The target is ribosomal-protein-alanine N-acetyltransferase.

Target sequence: MIRRCTEEDIPQVAEIENLSFSRPYPAFVFKKYLRARFLVHEEEGKITGYIIGVKMGSKGIIISLAVHPEYRGKGHGKKLIEELVRIMDAGIIELQVRRSNTEALKFYQSVGFERKGILPAYYGDGEDAVVMFMKKG

Starting binder sequence: MTEEEFYELMEKLLALIDEFEAEGYDDEELEEKVREIMKKLIGSPLAAVIISKMSKEEFKEALKEFRKQFMA

Backbone model:
Amino acid sequence: MIRRCTEEDIPQVAEIENLSFSRPYPAFVFKKYLRARFLVHEEEGKITGYIIGVKMGSKGIIISLAVHPEYRGKGHGKKLIEELVRIMDAGIIELQVRRSNTEALKFYQSVGFERKGILPAYYGDGEDAVVMFMKKG
Amino acid sequence: MTEEEFYELMEKLLALIDEFEAEGYDDEELEEKVREIMKKLIGSPLAAVIISKMSKEEFKEALKEFRKQFMA
């Protein structure tokens, strides 16, 4: 089930971040987003994934999305995106993906995102980001 | 940024938004200060690019949404 993240969920969210990224966010970064559109997928008391979005008028962005490695491939990421898109109610939502991350690119395309352009040298190692977007129909 | 720095910037932003609104959204120096702090608070380079390219009308709508999201 999908619900709003609470402060009590942050240890499990931070664990997923640590398992998913080489430079994980510290817990305070998640605390600041509790006021944003911050959702978790929960299954039998366990947090299996999370998504963070920020709305900026008619435009919004996805800040972060991750699914616990043991729960990947079960549709949890898709469900998180669908609920975030519903509650954000933005005219356009954008995100960025590493240019080399072809699996993430295919995933976002499968849920309705399209390529928009490139941000050169976006990441610390010099890799470009692909900007993707979804327009509200 | 630290948690304390975040809350200090949030309070500063709220005060600047009030001043910007009171000036009828016409003070360009104040608008630039508001845009800069909003970019810092969101903390996403993609968001910073988006905010920098907004028209004034788009930015005014973004401010209303930002208040709703980050002001409990």

All structures and binding changes described here were predicted by computer, and none was measured.

The first round combined L41I, S44N, K68E and M71L, and predicted binding was stronger than for the starting binder. In helix 2, Leu41 had only grazed the target's Lys32, whereas Ile41 formed a backbone hydrogen bond to it. The loop residue Ser44 had brushed the target's Ile61, Ile63 and Tyr122, while Asn44 settled against Ile63. In helix 4, Glu68 gained a backbone hydrogen bond to the target's Arg35, and Leu71 stayed as marginal as the methionine it replaced.

Elsewhere, the binder's Glu65 gained a salt bridge to the target's Lys55 and a hydrogen bond to the Gly57 backbone, and Gln69 reached the target's Ala36. No single substitution could be credited, and all four were carried forward as the working design.

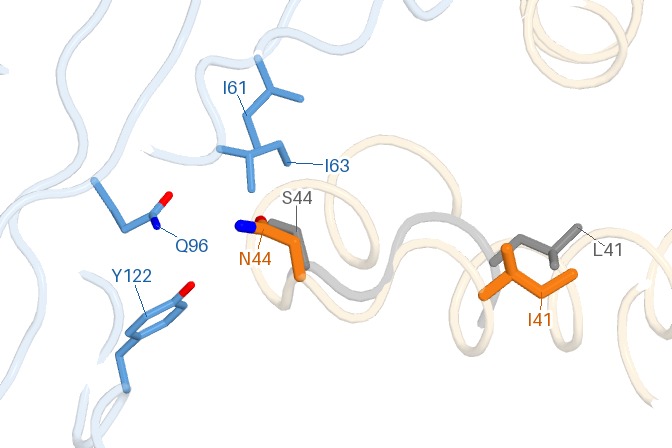
S44N and L41I near the target's Ile61, Ile63, Gln96 and Tyr122, with old side chains in gray, new ones in orange and target residues in blue. The close-ups each come from a single predicted structure, whose polar contacts are dashed; the description keeps to bonds found in a majority of the models.

Introducing E65I into helix 4 decreased the predicted affinity. Isoleucine still lay against the target's Lys55 and Gly57, but its hydrocarbon side chain could make neither the salt bridge nor the hydrogen bond of glutamate. This site seemed to need a polar partner, so Glu65 stayed.

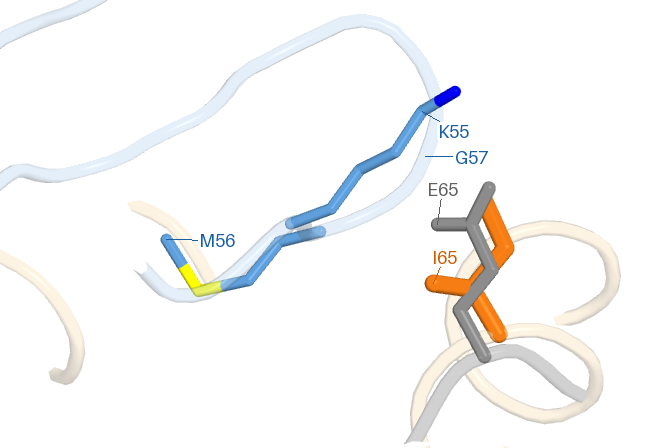
E65I beside the target's Lys55, Met56 and Gly57.

Applied to the working design, the reversion N44S was neutral for modelled binding. Serine gave up asparagine's firmer contact with the target's Ile63 and again lightly touched Ile61, Ile63 and Tyr122. Either small polar residue suited this loop, suggesting that the earlier gain had not depended on Asn44, which was nevertheless kept.

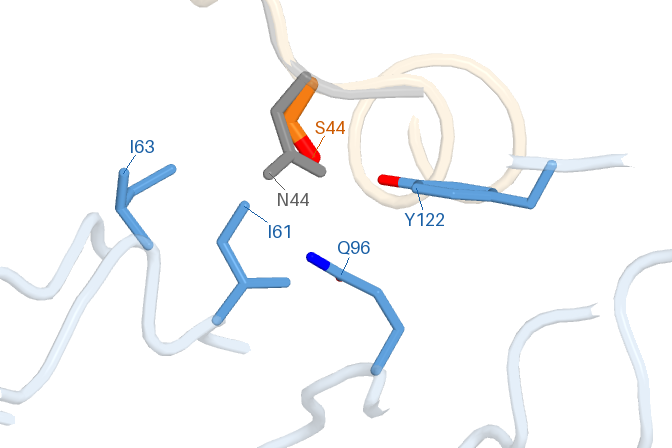
N44S near the target's Ile61, Ile63, Gln96 and Tyr122.

The next round evaluated E65D, and this binder was predicted to bind more strongly than the working design. Aspartate preserved glutamate's close contact and salt bridge with the target's Lys55, along with the hydrogen bond to the Gly57 backbone, while the binder's Met54 lost contact with the target's Met56. The contacts did not explain the gain, though a shorter side chain may hold the same acidic group in place with less flexibility to lose. Asp65 joined the working design.

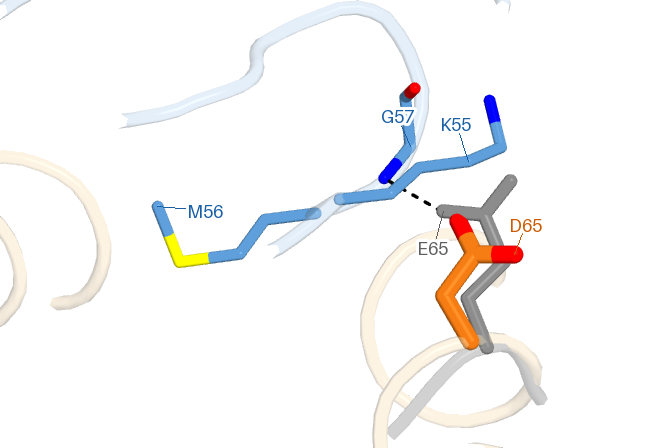
E65D beside the target's Lys55, Met56 and Gly57.

The model indicated that Q69A, also in helix 4, weakened the interface. Gln69 had rested against the target's Ala36, Val54 and Lys55 while hydrogen bonding to Arg37 and the Lys55 backbone. Alanine retained only the Ala36 contact, and the binder's Asp65 lost its salt bridge too. A methyl group probably could not replace an amide that tied neighboring target strands to the binder, and Gln69 was retained.

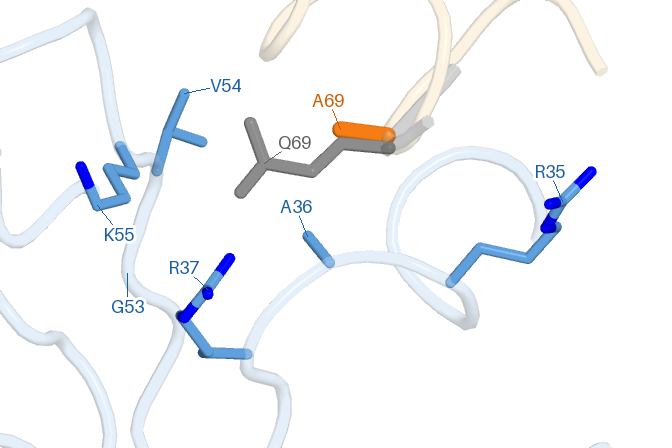
Q69A among the target's Arg35, Ala36, Arg37, Gly53, Val54 and Lys55.

According to the structural model, K12E left binding essentially unaffected. Neither lysine nor glutamate at this helix 1 position made lasting contact with the target, which probably explained why reversing the charge mattered so little. The substitution was not adopted.

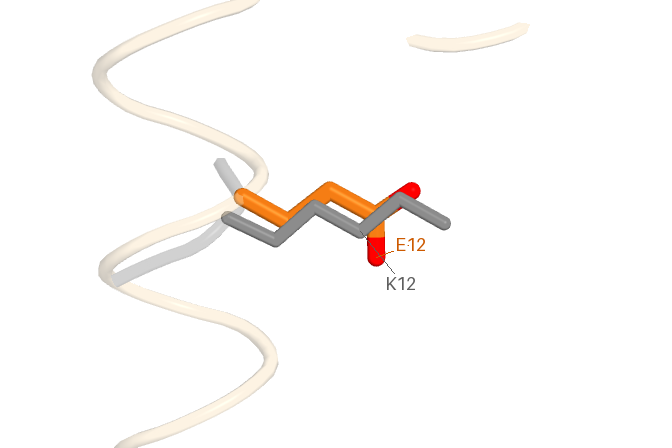
K12E, with no target residue close enough to be drawn.

Predicted binding for the variant combining I42Y, I51S, M54L and A72G was far weaker than for the working design. The model could not place it reliably on the target, so its new contacts were unknown. Previously, Ile42 in helix 2 had made backbone hydrogen bonds to the target's Lys32 and Tyr33, and Ile51 in helix 3 had leaned on the target's Met56. Met54 and Ala72 had been peripheral, skimming Met56 and Arg35 respectively. A bulky tyrosine might have crowded the interface, or serine might have removed useful hydrophobic cover, but the effects could not be separated. All four were discarded.

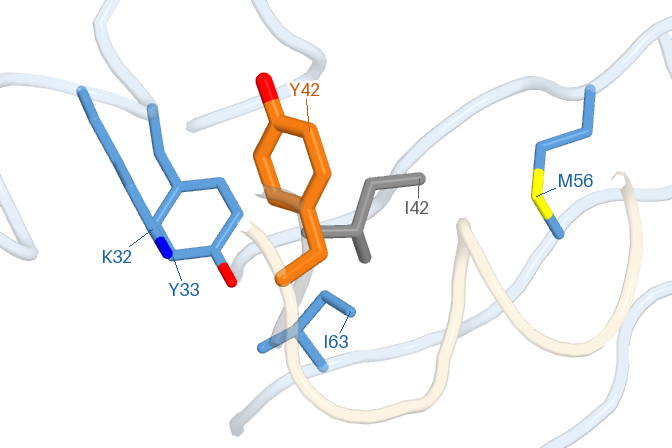
I42Y, with the variant laid onto the earlier design's pose, near the target's Lys32, Tyr33, Met56 and Ile63.

Introducing E68R lowered the binder's computed affinity. Glu68's backbone hydrogen bond to the target's Arg35 gave way to a glancing contact, and Asp65 lost its salt bridge, although Met54 returned to the target's Met56. Since any residue has backbone atoms to offer, the effect was probably indirect: a positive charge may have sat poorly near the target's basic Arg35, Arg37 and Lys55. Glu68 was kept.

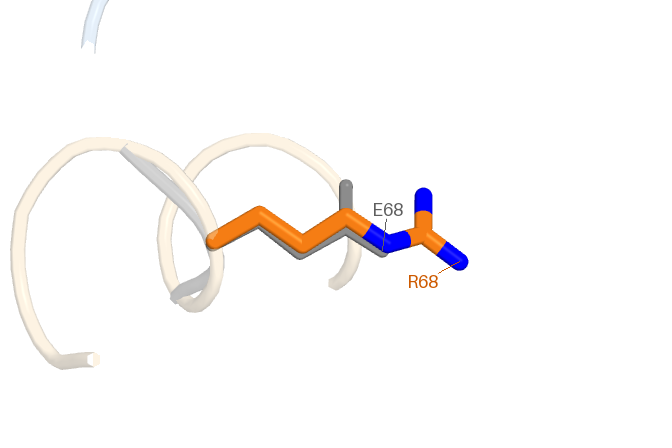
E68R, with no target residue close enough to be drawn.

Applied to the working design, E61A made no appreciable difference to predicted binding. Glutamate and alanine at this helix 4 position both just skimmed the target's Gly57. The salt bridge from the binder's Asp65 to the target's Lys55 disappeared here as well, suggesting that its loss alone need not be costly. The working design stayed as it was.

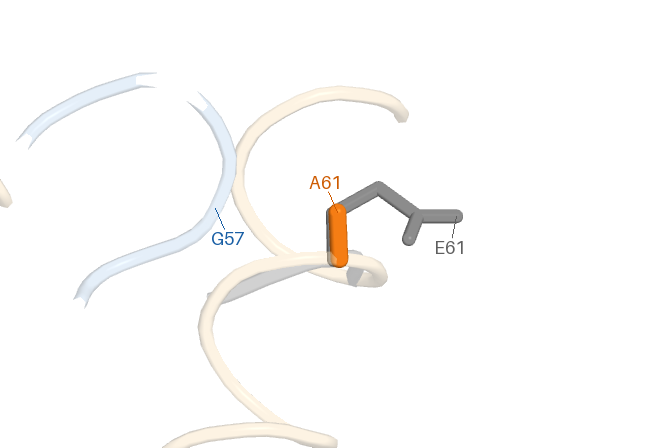
E61A near the target's Gly57.

A47N was evaluated next, and this binder was expected to bind more weakly than the working design. Ala47 in helix 3 had sat against the target's Met56, whereas asparagine met Ile61 instead. The binder's Ile50 also moved from Met56 to Ile61, while Met54 gained contact with Met56. A larger, polar side chain seemed to fit this hydrophobic patch poorly and to disturb how the helix lay on it. Ala47 remained.

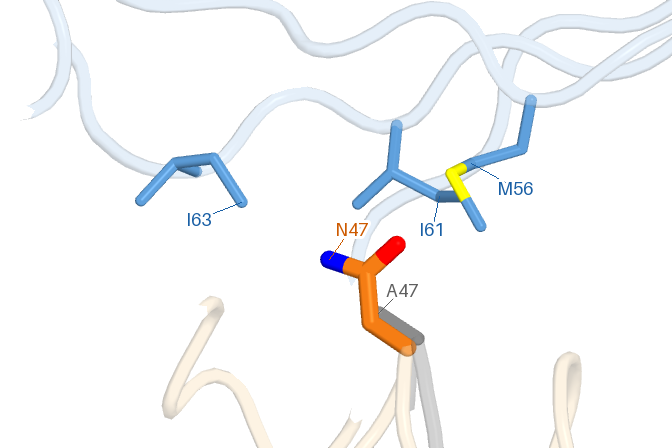
A47N near the target's Met56, Ile61 and Ile63.

In the model, Q69Y greatly weakened the interface. Locally, tyrosine looked adequate: it kept glutamine's contacts and its hydrogen bonds to the target's Arg37 and the Lys55 backbone, and it also pressed against Arg37. The differences lay farther away. The binder's Leu46 lost the target's Ile61, and Ala47 and Ile50 lost Met56, while Ile50 shifted to Ile61 and Ile42 and Met54 picked up Met56.

Accommodating the ring may have upset the seating of helix 3, a reminder that a substitution can preserve its own contacts while disrupting others. With both a smaller and a larger residue faring worse, Gln69 stayed.

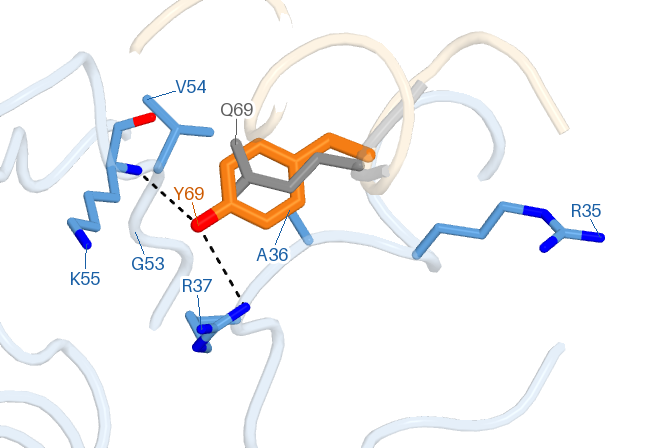
Q69Y among the target's Arg35, Ala36, Arg37, Gly53, Val54 and Lys55.

According to the structural model, M10A increased binding to the target. Neither residue at this helix 1 position touched the target consistently, and the variant even lost the contact between Ala47 and the target's Met56, as well as Asp65's salt bridge. The contacts therefore offered no explanation. Alanine favors helices and might have altered the binder's internal packing, but that was conjecture. Ala10 entered the working design.

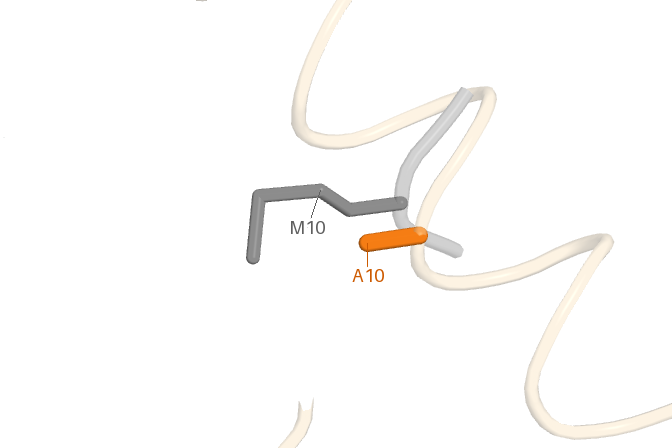
M10A, with no target residue close enough to be drawn.

With E3D, A62G, E68D and F70L together, predicted binding fell far below that of the working design, and no dependable bound arrangement emerged. Glu3 in helix 1 had contacted the target's Phe28 and formed a salt bridge with Lys31. In helix 4, Ala62 had met the target's Met56, Glu68 had made its backbone hydrogen bond to Arg35, and Phe70 had nestled against Lys32, Tyr33 and Val54. Every replacement was smaller, and glycine tends to destabilize helices, so both reach and structure may have suffered. None could be singled out, and none was kept.

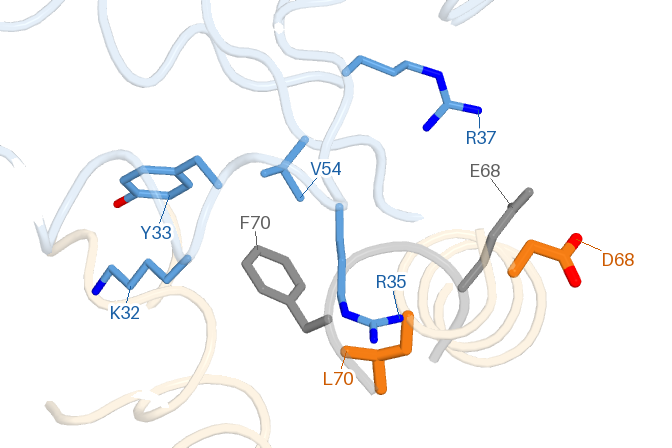
F70L and E68D near the target's Lys32, Tyr33, Arg35, Arg37 and Val54.

Introducing F6L, P45I, L46E and E68P sharply decreased the predicted affinity. Leu6 preserved phenylalanine's contacts with the target's Phe28 and Lys32, and Ile45 preserved proline's with Tyr122. Leu46 in helix 3, however, had fitted among the target's Ile61, Glu94, Leu95, Leu119 and Val131, and glutamate lost those contacts while bringing a negative charge close to Glu94. Pro68, a poor helix former, lost the backbone hydrogen bond to the target's Arg35.

The binder shifted on the target, and Ile50 came away from the target's Met56. Charge repulsion in a largely hydrophobic site and a distorted helix 4 were both plausible causes, though neither was isolated. The set was dropped.

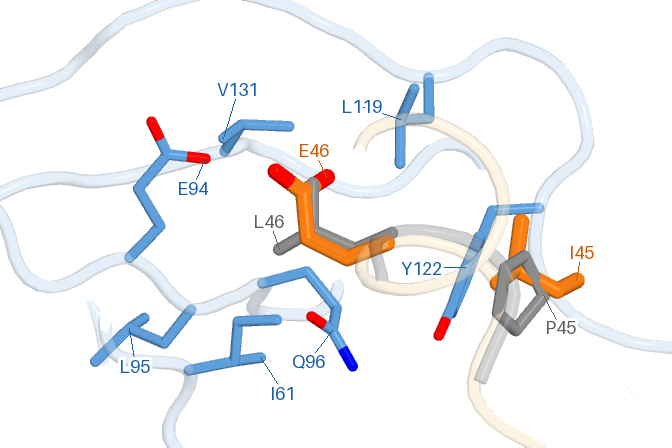
L46E and P45I near the target's Ile61, Glu94, Leu95, Gln96, Leu119, Tyr122 and Val131.

Applied to the working design, Y25G was predicted to be about neutral for binding. This loop position had no persistent target contact before or after, so losing the aromatic ring apparently cost the interface nothing. Tyr25 was left in place.

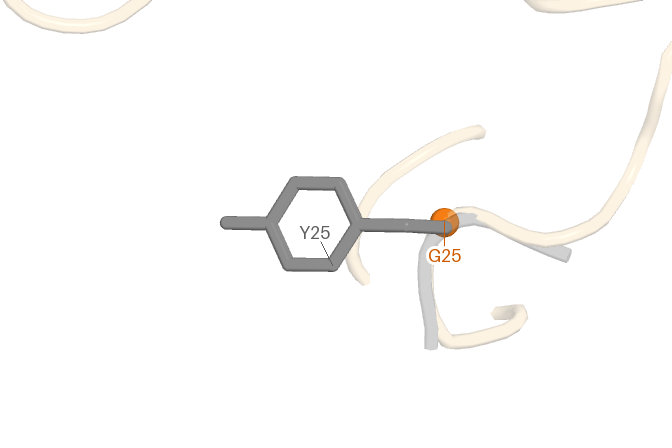
Y25G, with no target residue close enough to be drawn.

The following round evaluated T2W, E3M, D65W and F70D, and this binder was predicted to bind far more weakly, with no trustworthy placement on the target. Thr2 had only brushed the target's Phe28, but the other positions had held firmer contacts. Methionine could not reproduce Glu3's salt bridge to the target's Lys31, and tryptophan lacked the carboxylate that Asp65 had offered the Gly57 backbone. Aspartate put a charge where Phe70 had covered the target's Lys32, Tyr33 and Val54. Any of these might have contributed, and all four substitutions were set aside.

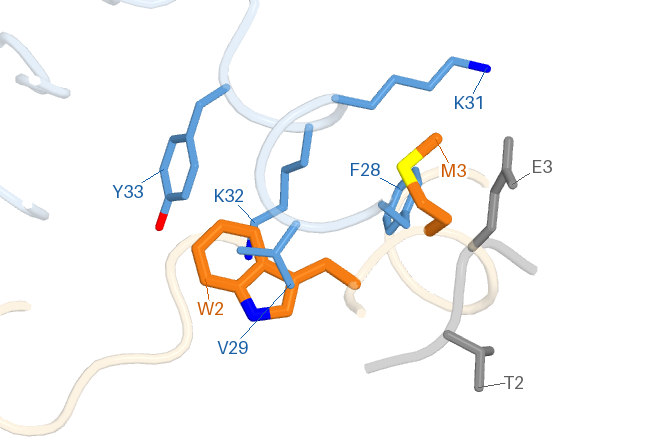
E3M and T2W, with the variant laid onto the earlier design's pose, near the target's Phe28, Val29, Lys31, Lys32 and Tyr33.

The model suggested that V49K left the interface about as strong as before. Val49 in helix 3 had made no regular target contact, whereas the longer lysine reached the target's Leu119, and the binder's Ala47 gained contact with Ile61. These extra contacts brought no evident benefit, and Val49 was retained.

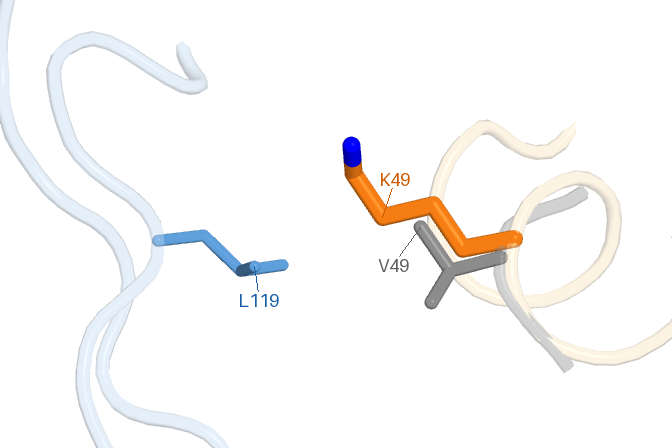
V49K beside the target's Leu119.

The best design overall carried M10A, L41I, S44N, E65D, K68E and M71L. It was predicted to bind far better than the starting binder, with a confidently modelled interface.

Final sequence: MTEEEFYELAEKLLALIDEFEAEGYDDEELEEKVREIMKKIIGNPLAAVIISKMSKEEFKEALKDFREQFLA

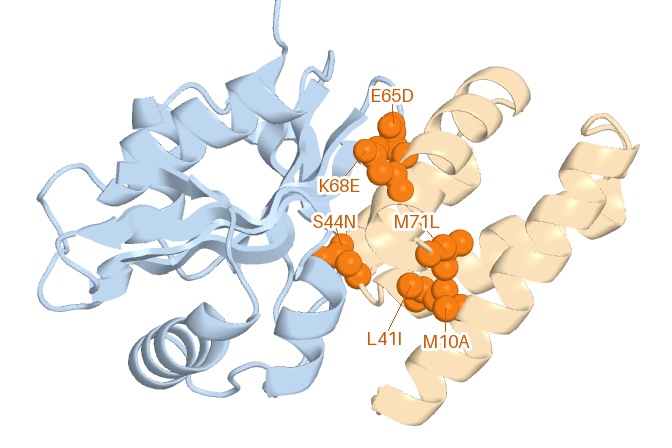
The whole final complex, with the target in pale blue, the binder in pale orange and side chains that differ from the start as orange spheres.

Taken together, the predictions favored a binder that paired hydrophobic cover with well-placed polar groups. Leu46 filled the site around the target's Ile61, Leu95, Leu119 and Val131, with Pro45 against Tyr122, while Ile50, Ile51, Met54 and Ala62 surrounded the target's Met56. Glu3 and Phe6 held the target helix bearing Phe28, Lys31 and Lys32, and Phe70 and the backbone at positions 41 and 42 engaged the region of Lys32 and Tyr33. Support for these residues came from modelled contacts and grouped substitutions, leaving their individual importance uncertain.

The clearest predicted preferences were for glutamine at 69, hydrogen bonding to the target's Arg37 and Lys55 backbone; a short acid at 65, facing Lys55 and Gly57; glutamate over arginine at 68; and alanine over asparagine at 47. Alanine at 10 was also favored, for unexplained reasons, while positions 12, 25, 44, 49 and 61 tolerated the changes tried. The predictions argued against isoleucine at 65, against either truncation or an aromatic ring at 69 and, more tentatively, against charges at 46 or 70 and helix-breaking residues in helix 4.